# Mutating a minibinder against a Corynebacterium envelope stress protein

The target is an Asp23/Gls24 family envelope stress response protein from Corynebacterium.

Target sequence: MPATSTPRAAPPLDPVPARRAMALARALLGVDGIAALHPGLFGEVALLYPRGRVPGLRVTPGPAPRLEVHVVVDFSAYRRPLSGLAATVRDVVRESGVDLPVDVVFADGTESPVTRRPPR

Starting binder sequence: SKEIIEKFKELLKKTKELRAKAGDDYVINSNIDFAINILERMIRLAEENPDADEEFLEFVFELLKELYEELKAQQ

The two are predicted to dock like this:
């Protein structure tokens, strides 16, 4: 195989391939305290691919990209500081193989069952 | 109780002051807006439900107070 045809080009540029993003979203939805990934008010928070999208995840533009993770906090299930939830999100992202710095955005929250269901 | 409602209102006032002086960082501003949103909902919940779970309300208060301190430090 001729080695002379391989340039020293920039590394491949897709830090979050579609399969990895879908697996990451599923893993995030399994975290205690996350009710949902939030797609933004107009659906603008998503990773976009030719055949789909993964809502609630977004890579910032520019030479130093970051992964934004937009979450809906479930207060009925979560009993730790939000810094702990953010740390868990960062761990899940790292374990999924996404090598980007992470910004955790708390986009909304679900209240106690008292506000969502009539008291018994 | 009226005591937890007053604690929420004081934190809401402080959090709105933080929002008023916030710069252009989207992530920070989104998280401040979240805190304001949840504070307003908790005040409404506590005012409308005298039997609301006090331990739950105190937990949410402490959680939002810690978030406020973190966001203030990021400013």
């Amino acid at each position: 195989m001729p080695a002379t045809s391989t340039p020293r080009a920039a590394p491949p540029l897709d830090p979050v391939p579609a399969r990895r993003a879908m697996a990451l979203a599923r893993a995030l939805l399994g975290v205690d305290g996350i009710a949902a990934l939030h797609p933004g008010l107009f659906g603008e928070v998503a990773l976009l691919y030719p055949r789909g999208r993964v809502p609630g995840l977004r890579v910032t533009p520019g030479p130093a990209p970051r992964l934004e993770v937009h979450v809906v906090v479930d207060f009925s299930a979560y009993r730790r500081p939000l810094s702990g939830l953010a740390a868990t999100v960062r761990d899940v992202v790292r374990e999924s193989g996404v090598d980007l710095p992470v910004d955790v955005v708390f986009a909304d929250g679900t209240e106690s069952p008292v506000t969502r269901r009539p008291p018994r | 109780s009226k005591e937890i409602i007053e604690k929420f209102k004081e934190l809401l006032k402080k959090t709105k002051e933080l929002r008023a002086k916030a710069g252009d960082d989207y992530v920070i501003n989104s998280n401040i807006d979240f805190a304001i949103n949840i504070l307003e909902r908790m005040i409404r919940l506590a005012e409308e439900n005298p039997d609301a779970d006090e331990e739950f309300l105190e937990f949410v208060f402490e959680l939002l107070k810690e978030l406020y301190e973190e966001l203030k430090a990021q400013q």

All structures and changes in binding described here are predicted by computation, not measured.

## Step 1: N31M

The binder's Asn31, in helix 2, hydrogen-bonds to the target's backbone at strand residues Val104 and Phe106. With N31M, the complex is likely far looser than with the starting design.

Methionine rests against Phe106 but makes neither hydrogen bond, and the binder's Tyr26 loses contact with target Glu68. Exposed backbone groups need polar partners, which probably explains why a hydrophobic contact is a poor trade.

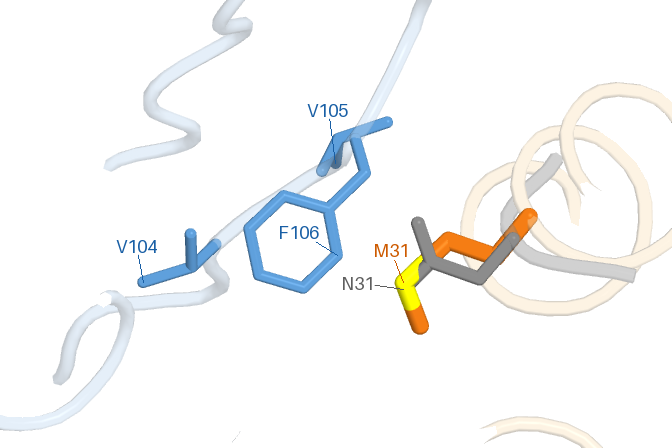
N31M beside target Val104, Val105 and Phe106, with the old side chain in gray, the new one in orange and target residues in blue. Here and below, any dashes link polar atoms that lie close in one sampled model; some don't hold up in repeat predictions, and the text doesn't count them.

## Step 2: F34L

The binder's Phe34, also in helix 2, nestles among target Val73, Phe75, Leu82, Phe106 and Asp108. For the F34L variant, the predicted affinity declines sharply.

The binder can no longer be placed reliably on the target, so its new contacts are unknown. Leucine is hydrophobic too, but may be too small to fill this largely nonpolar site.

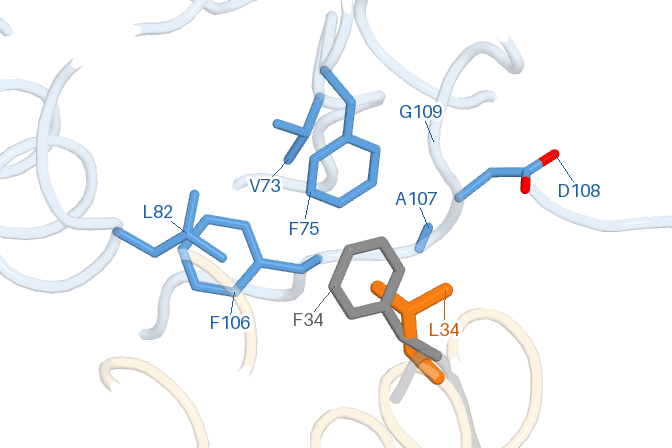
F34L with target Val73, Phe75, Leu82, Phe106 and Asp108.

## Step 3: R41E

Further along helix 2, Arg41 forms a salt bridge with target Asp108 and a hydrogen bond to the backbone of Gly109. The computed call for R41E is a loss in binding.

Glutamate finds no lasting partner, and the binder's Asn37 loses its own hydrogen bond to Asp108, although its Phe56 gains contact with target Pro113. A negative charge presumably suits this acidic patch poorly.

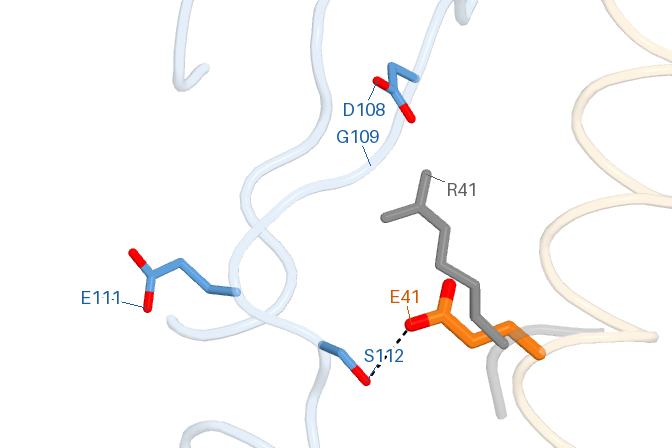
R41E with target Asp108, Gly109, Glu111 and Ser112.

## Step 4: L67K

Leu67, in the binder's helix 3, lies against target Leu82. What is modeled here is L67K, and it appears to impair binding severely.

Lysine touches target Phe106 instead. The likely cost is bringing a charged group, which prefers water, up against the hydrophobic patch that also holds the binder's Phe34.

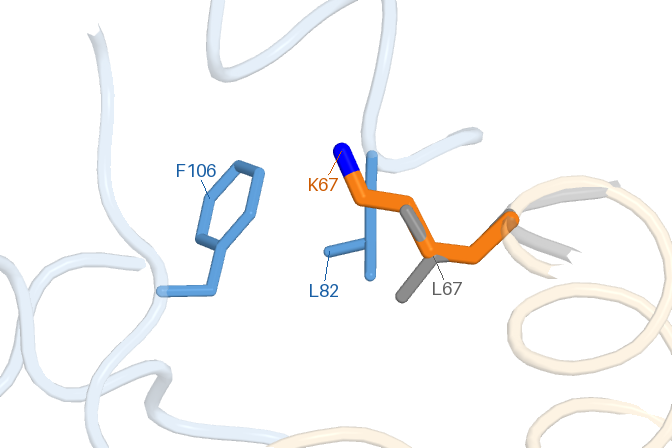
L67K with target Leu82 and Phe106.

## Step 5: Y26R

The binder's Tyr26, in helix 2, hydrogen-bonds to target Arg58 and leans on Glu68 and His70. Per the model, Y26R probably impairs recognition of the target.

Arginine makes a salt bridge with Glu68 but sits close to the like charge of Arg58. Elsewhere, the binder's Phe34 loses Val73 and Phe75, and its Asn37 loses the bond to Asp108, while its Phe56 picks up Thr115. A neutral ring seems to suit this mixed-charge surface better.

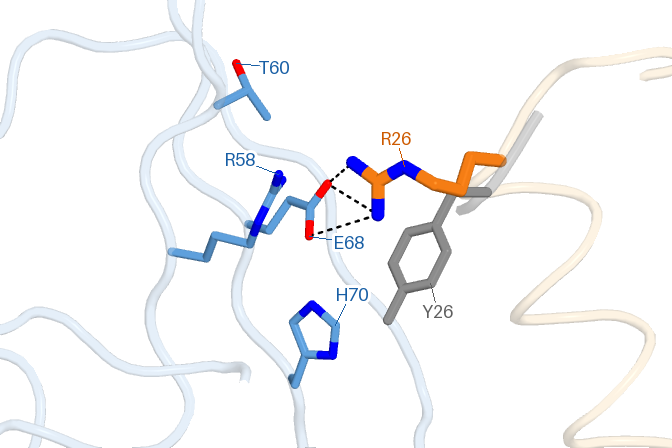
Y26R with target Arg58, Thr60, Glu68 and His70.

## Step 6: F34Y

F34Y adds a hydroxyl to the binder ring that contacts target Val73, Phe75, Leu82, Phe106 and Asp108. In the prediction, this variant looks like a far worse binder than the starting design.

Its position on the target is uncertain. Since leucine also fares badly, the site may demand both the right shape and a nonpolar tip, leaving no room or partner for a hydroxyl.

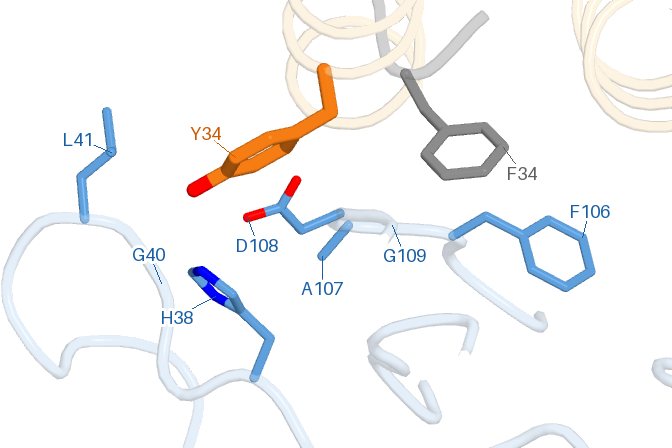
F34Y with target His38, Gly40, Leu41, Phe106 and Asp108.

## Step 7: F34M

F34M puts a flexible, nonpolar chain in place of the same ring, next to target Phe75, Leu82 and Phe106. The resulting complex is likely much looser than with the starting design.

Again, no dependable binding arrangement emerges. Taken together, the substitutions here suggest that neither hydrophobicity nor aromaticity alone is enough, and that phenylalanine supplies both in the shape required.

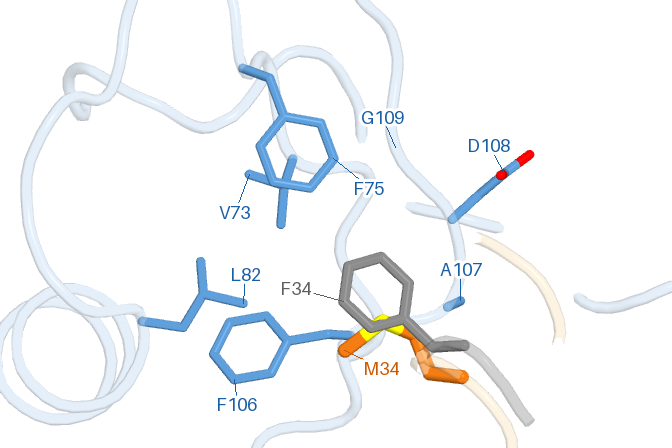
F34M with target Val73, Phe75, Leu82, Phe106 and Asp108.

## Step 8: L63I

The binder's Leu63, in helix 3, contacts target Phe75, Tyr78 and Leu82. For the L63I variant, the predicted affinity improves, and it replaces the starting design as the best design so far.

Isoleucine keeps Phe75 and Leu82, though Tyr78 drops out in this structure. The contacts do not explain the gain; branching nearer the backbone may simply give a snugger fit.

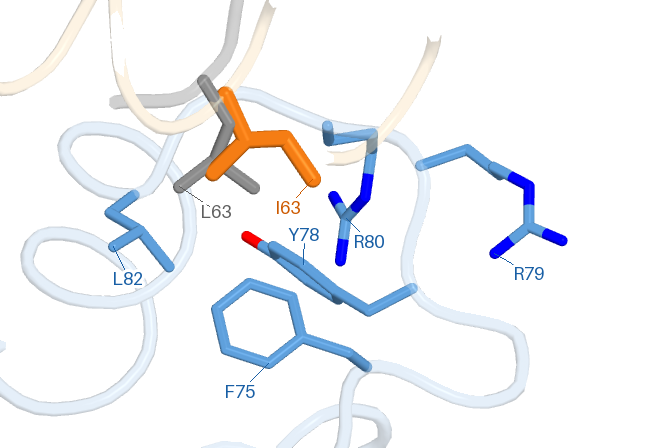
L63I with target Phe75, Tyr78, Arg79 and Leu82.

## Step 9: F59N

In the L63I binder, Phe59 of helix 3 rests against Arg79 in a target loop. The computed call for F59N is a gain in binding, so the best design so far now carries both L63I and F59N.

Asparagine keeps the Arg79 contact and adds a hydrogen bond to the backbone of target Tyr78. A smaller, polar side chain may suit this loop better than a bulky ring.

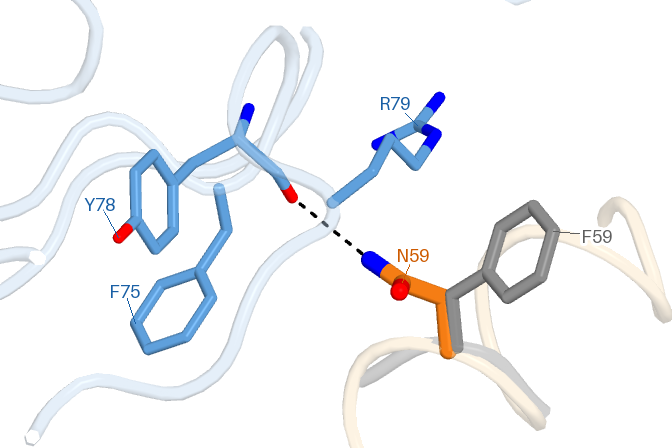
F59N with target Phe75, Tyr78 and Arg79.

## Step 10: N31K

N31K replaces the binder amide that hydrogen-bonds to the backbone of target Val104 and Phe106. As modeled, it appears to impair binding relative to the best design so far.

Lysine, like methionine, touches Phe106 without making those bonds. The binder's Tyr26 also loses Arg58 and His70, and its Val27 loses Val105, while its Phe56 gains Ser76. Asparagine's short amide, able to both donate and accept hydrogen bonds, is probably what this strand needs.

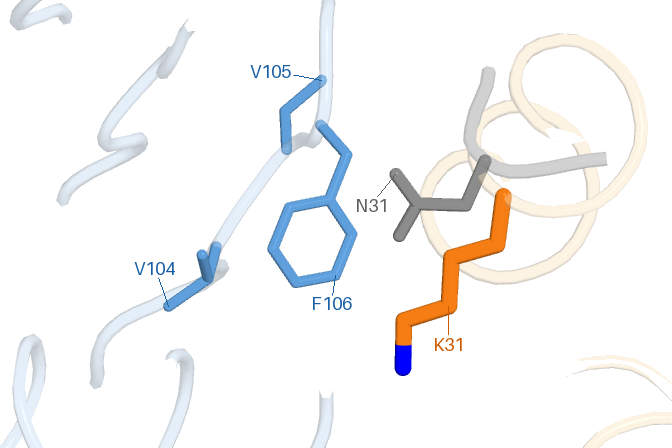
N31K with target Val104, Val105 and Phe106.

## Step 11: D51S

Asp51, in a binder loop, only grazes target Arg117. Per the model, D51S probably leaves recognition of the target intact, and the best design so far is unchanged.

Serine makes no persistent contact. Opposite charges need not form a useful pair, and this one seems too peripheral to matter.

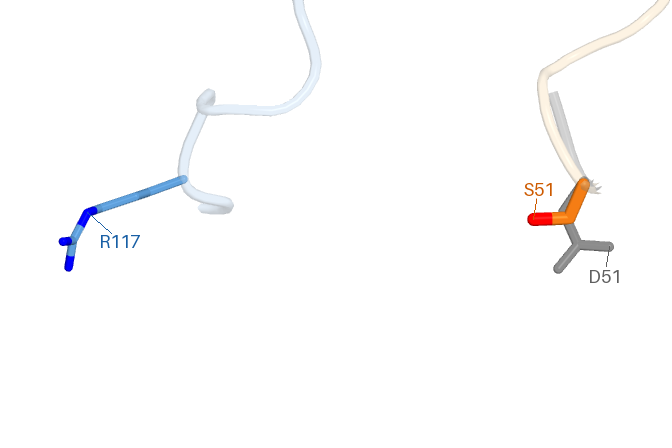
D51S with target Arg117.

## Step 12: M42Q

The binder's Met42, in helix 2, lies against target loop residue Glu111. The M42Q variant is predicted to be neither a better nor a worse binder than the best design so far, and is not kept.

Glutamine hydrogen-bonds to Glu111, while the binder's Glu66 loses a hydrogen bond to target Ser83. These changes may cancel, or an exposed bond may offer little over bonding to water.

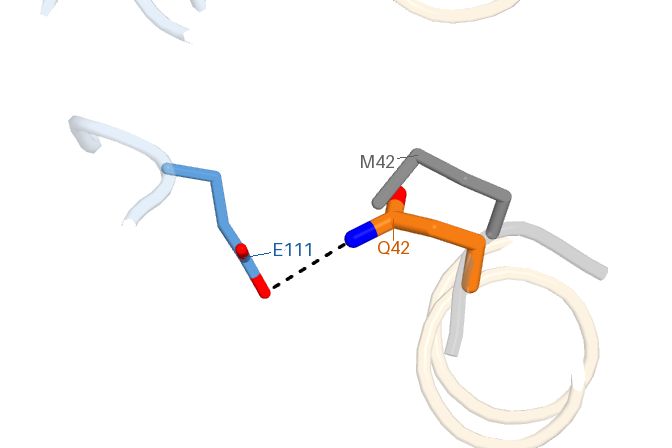
M42Q with target Glu111.

## Step 13: S30M

Ser30, in the binder's helix 2, brushes target Val105 and Phe106. With S30M, the complex is likely about as tight as with the best design so far, so serine stays.

Methionine settles against Val105, and the bond between binder Glu66 and target Ser83 is again absent. There is apparently room for a larger side chain, but little net reward.

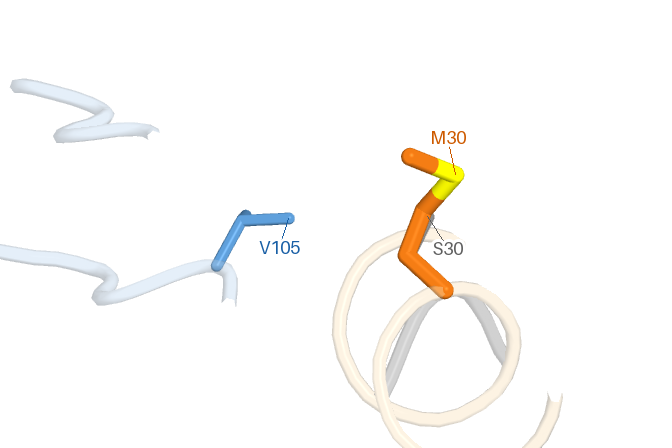
S30M with target Val105.

## Step 14: S30D

S30D places a negative charge where the binder's serine just reaches target Val105 and Phe106. The predicted affinity declines.

Aspartate hardly touches them either, but other contacts shift. The binder's Tyr26 trades Arg58 and His70 for a hydrogen bond to Glu68, its Asn37 loses Asp108, and its Glu55 gains a salt bridge with Arg79. Because serine and methionine are both tolerated, charge beside these nonpolar residues is the likely problem.

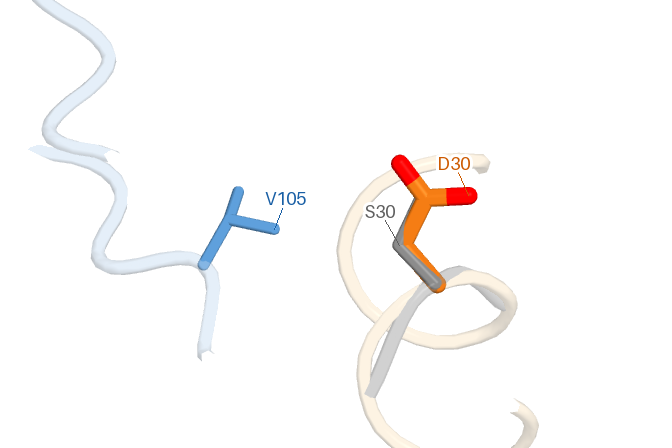
S30D with target Val105.

## Step 15: N59T

The binder's Asn59 hydrogen-bonds to the backbone of target Tyr78 and contacts Arg79. The computed call for N59T is essentially no change, and asparagine is retained.

Threonine keeps Arg79 without the hydrogen bond, while binder Ile38 and Ile63 gain contacts with target Gly109 and Arg79, respectively. The bond thus seems dispensable: either the new contacts compensate, or the benefit of F59N comes mainly from removing the ring.

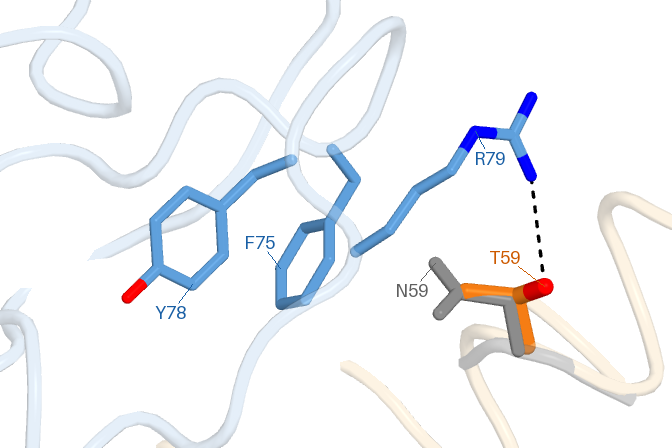
N59T with target Phe75, Tyr78 and Arg79.

## Step 16: M42Y

M42Y puts an aromatic ring where the binder's methionine meets target Glu111. As modeled, it appears to leave binding unaffected, and it is not carried forward.

Tyrosine only skims target Phe75, Thr110 and Glu111. The binder's Glu70 gains contact with Ser83, while its Asn37 loses the bond to Asp108. With methionine, glutamine and tyrosine faring alike, this position probably contributes little.

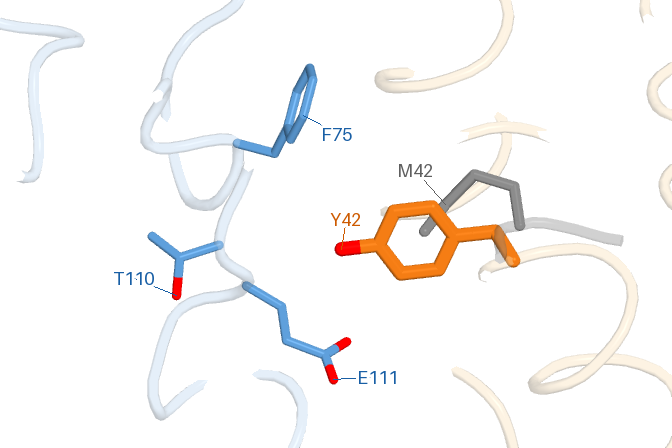
M42Y with target Phe75, Thr110 and Glu111.

## The final design

The best design overall carries L63I and F59N. It is predicted to bind far better than the starting design, with a confidently modeled interface.

Final binder sequence: SKEIIEKFKELLKKTKELRAKAGDDYVINSNIDFAINILERMIRLAEENPDADEEFLENVFEILKELYEELKAQQ

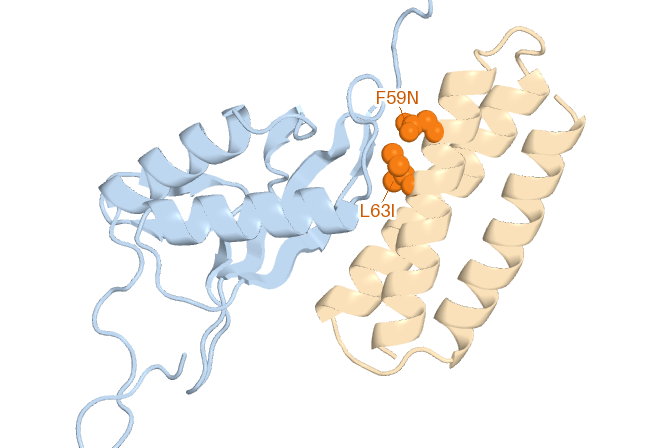
The final complex, with the target in pale blue, the binder in pale orange and the L63I and F59N side chains as orange spheres.

## What this target wants

The predictions favor a hydrophobic center built around the binder's Phe34, facing target Val73, Phe75, Leu82 and Phe106. Leucine, methionine and tyrosine are all poor substitutes. Nearby, they favor isoleucine over leucine at binder position 63 and leucine over lysine at 67, even though Leu67 makes no clear target contact in the final structure.

Around that center, they favor well-matched polar groups on the binder: Asn31 for the backbone of Val104 and Phe106, Arg41 for Asp108 and Glu111, and Tyr26 for the surface formed by Arg58, Glu68 and His70. Position 59, beside the target's Tyr78 and Arg79, prefers a small polar residue, asparagine or threonine, to phenylalanine.

Binder positions 42 and 51 tolerate the changes tried, and position 30 accepts serine or methionine. The predictions argue against long side chains at 31, negative charge at 30 or 41, and positive charge at 26 or 67.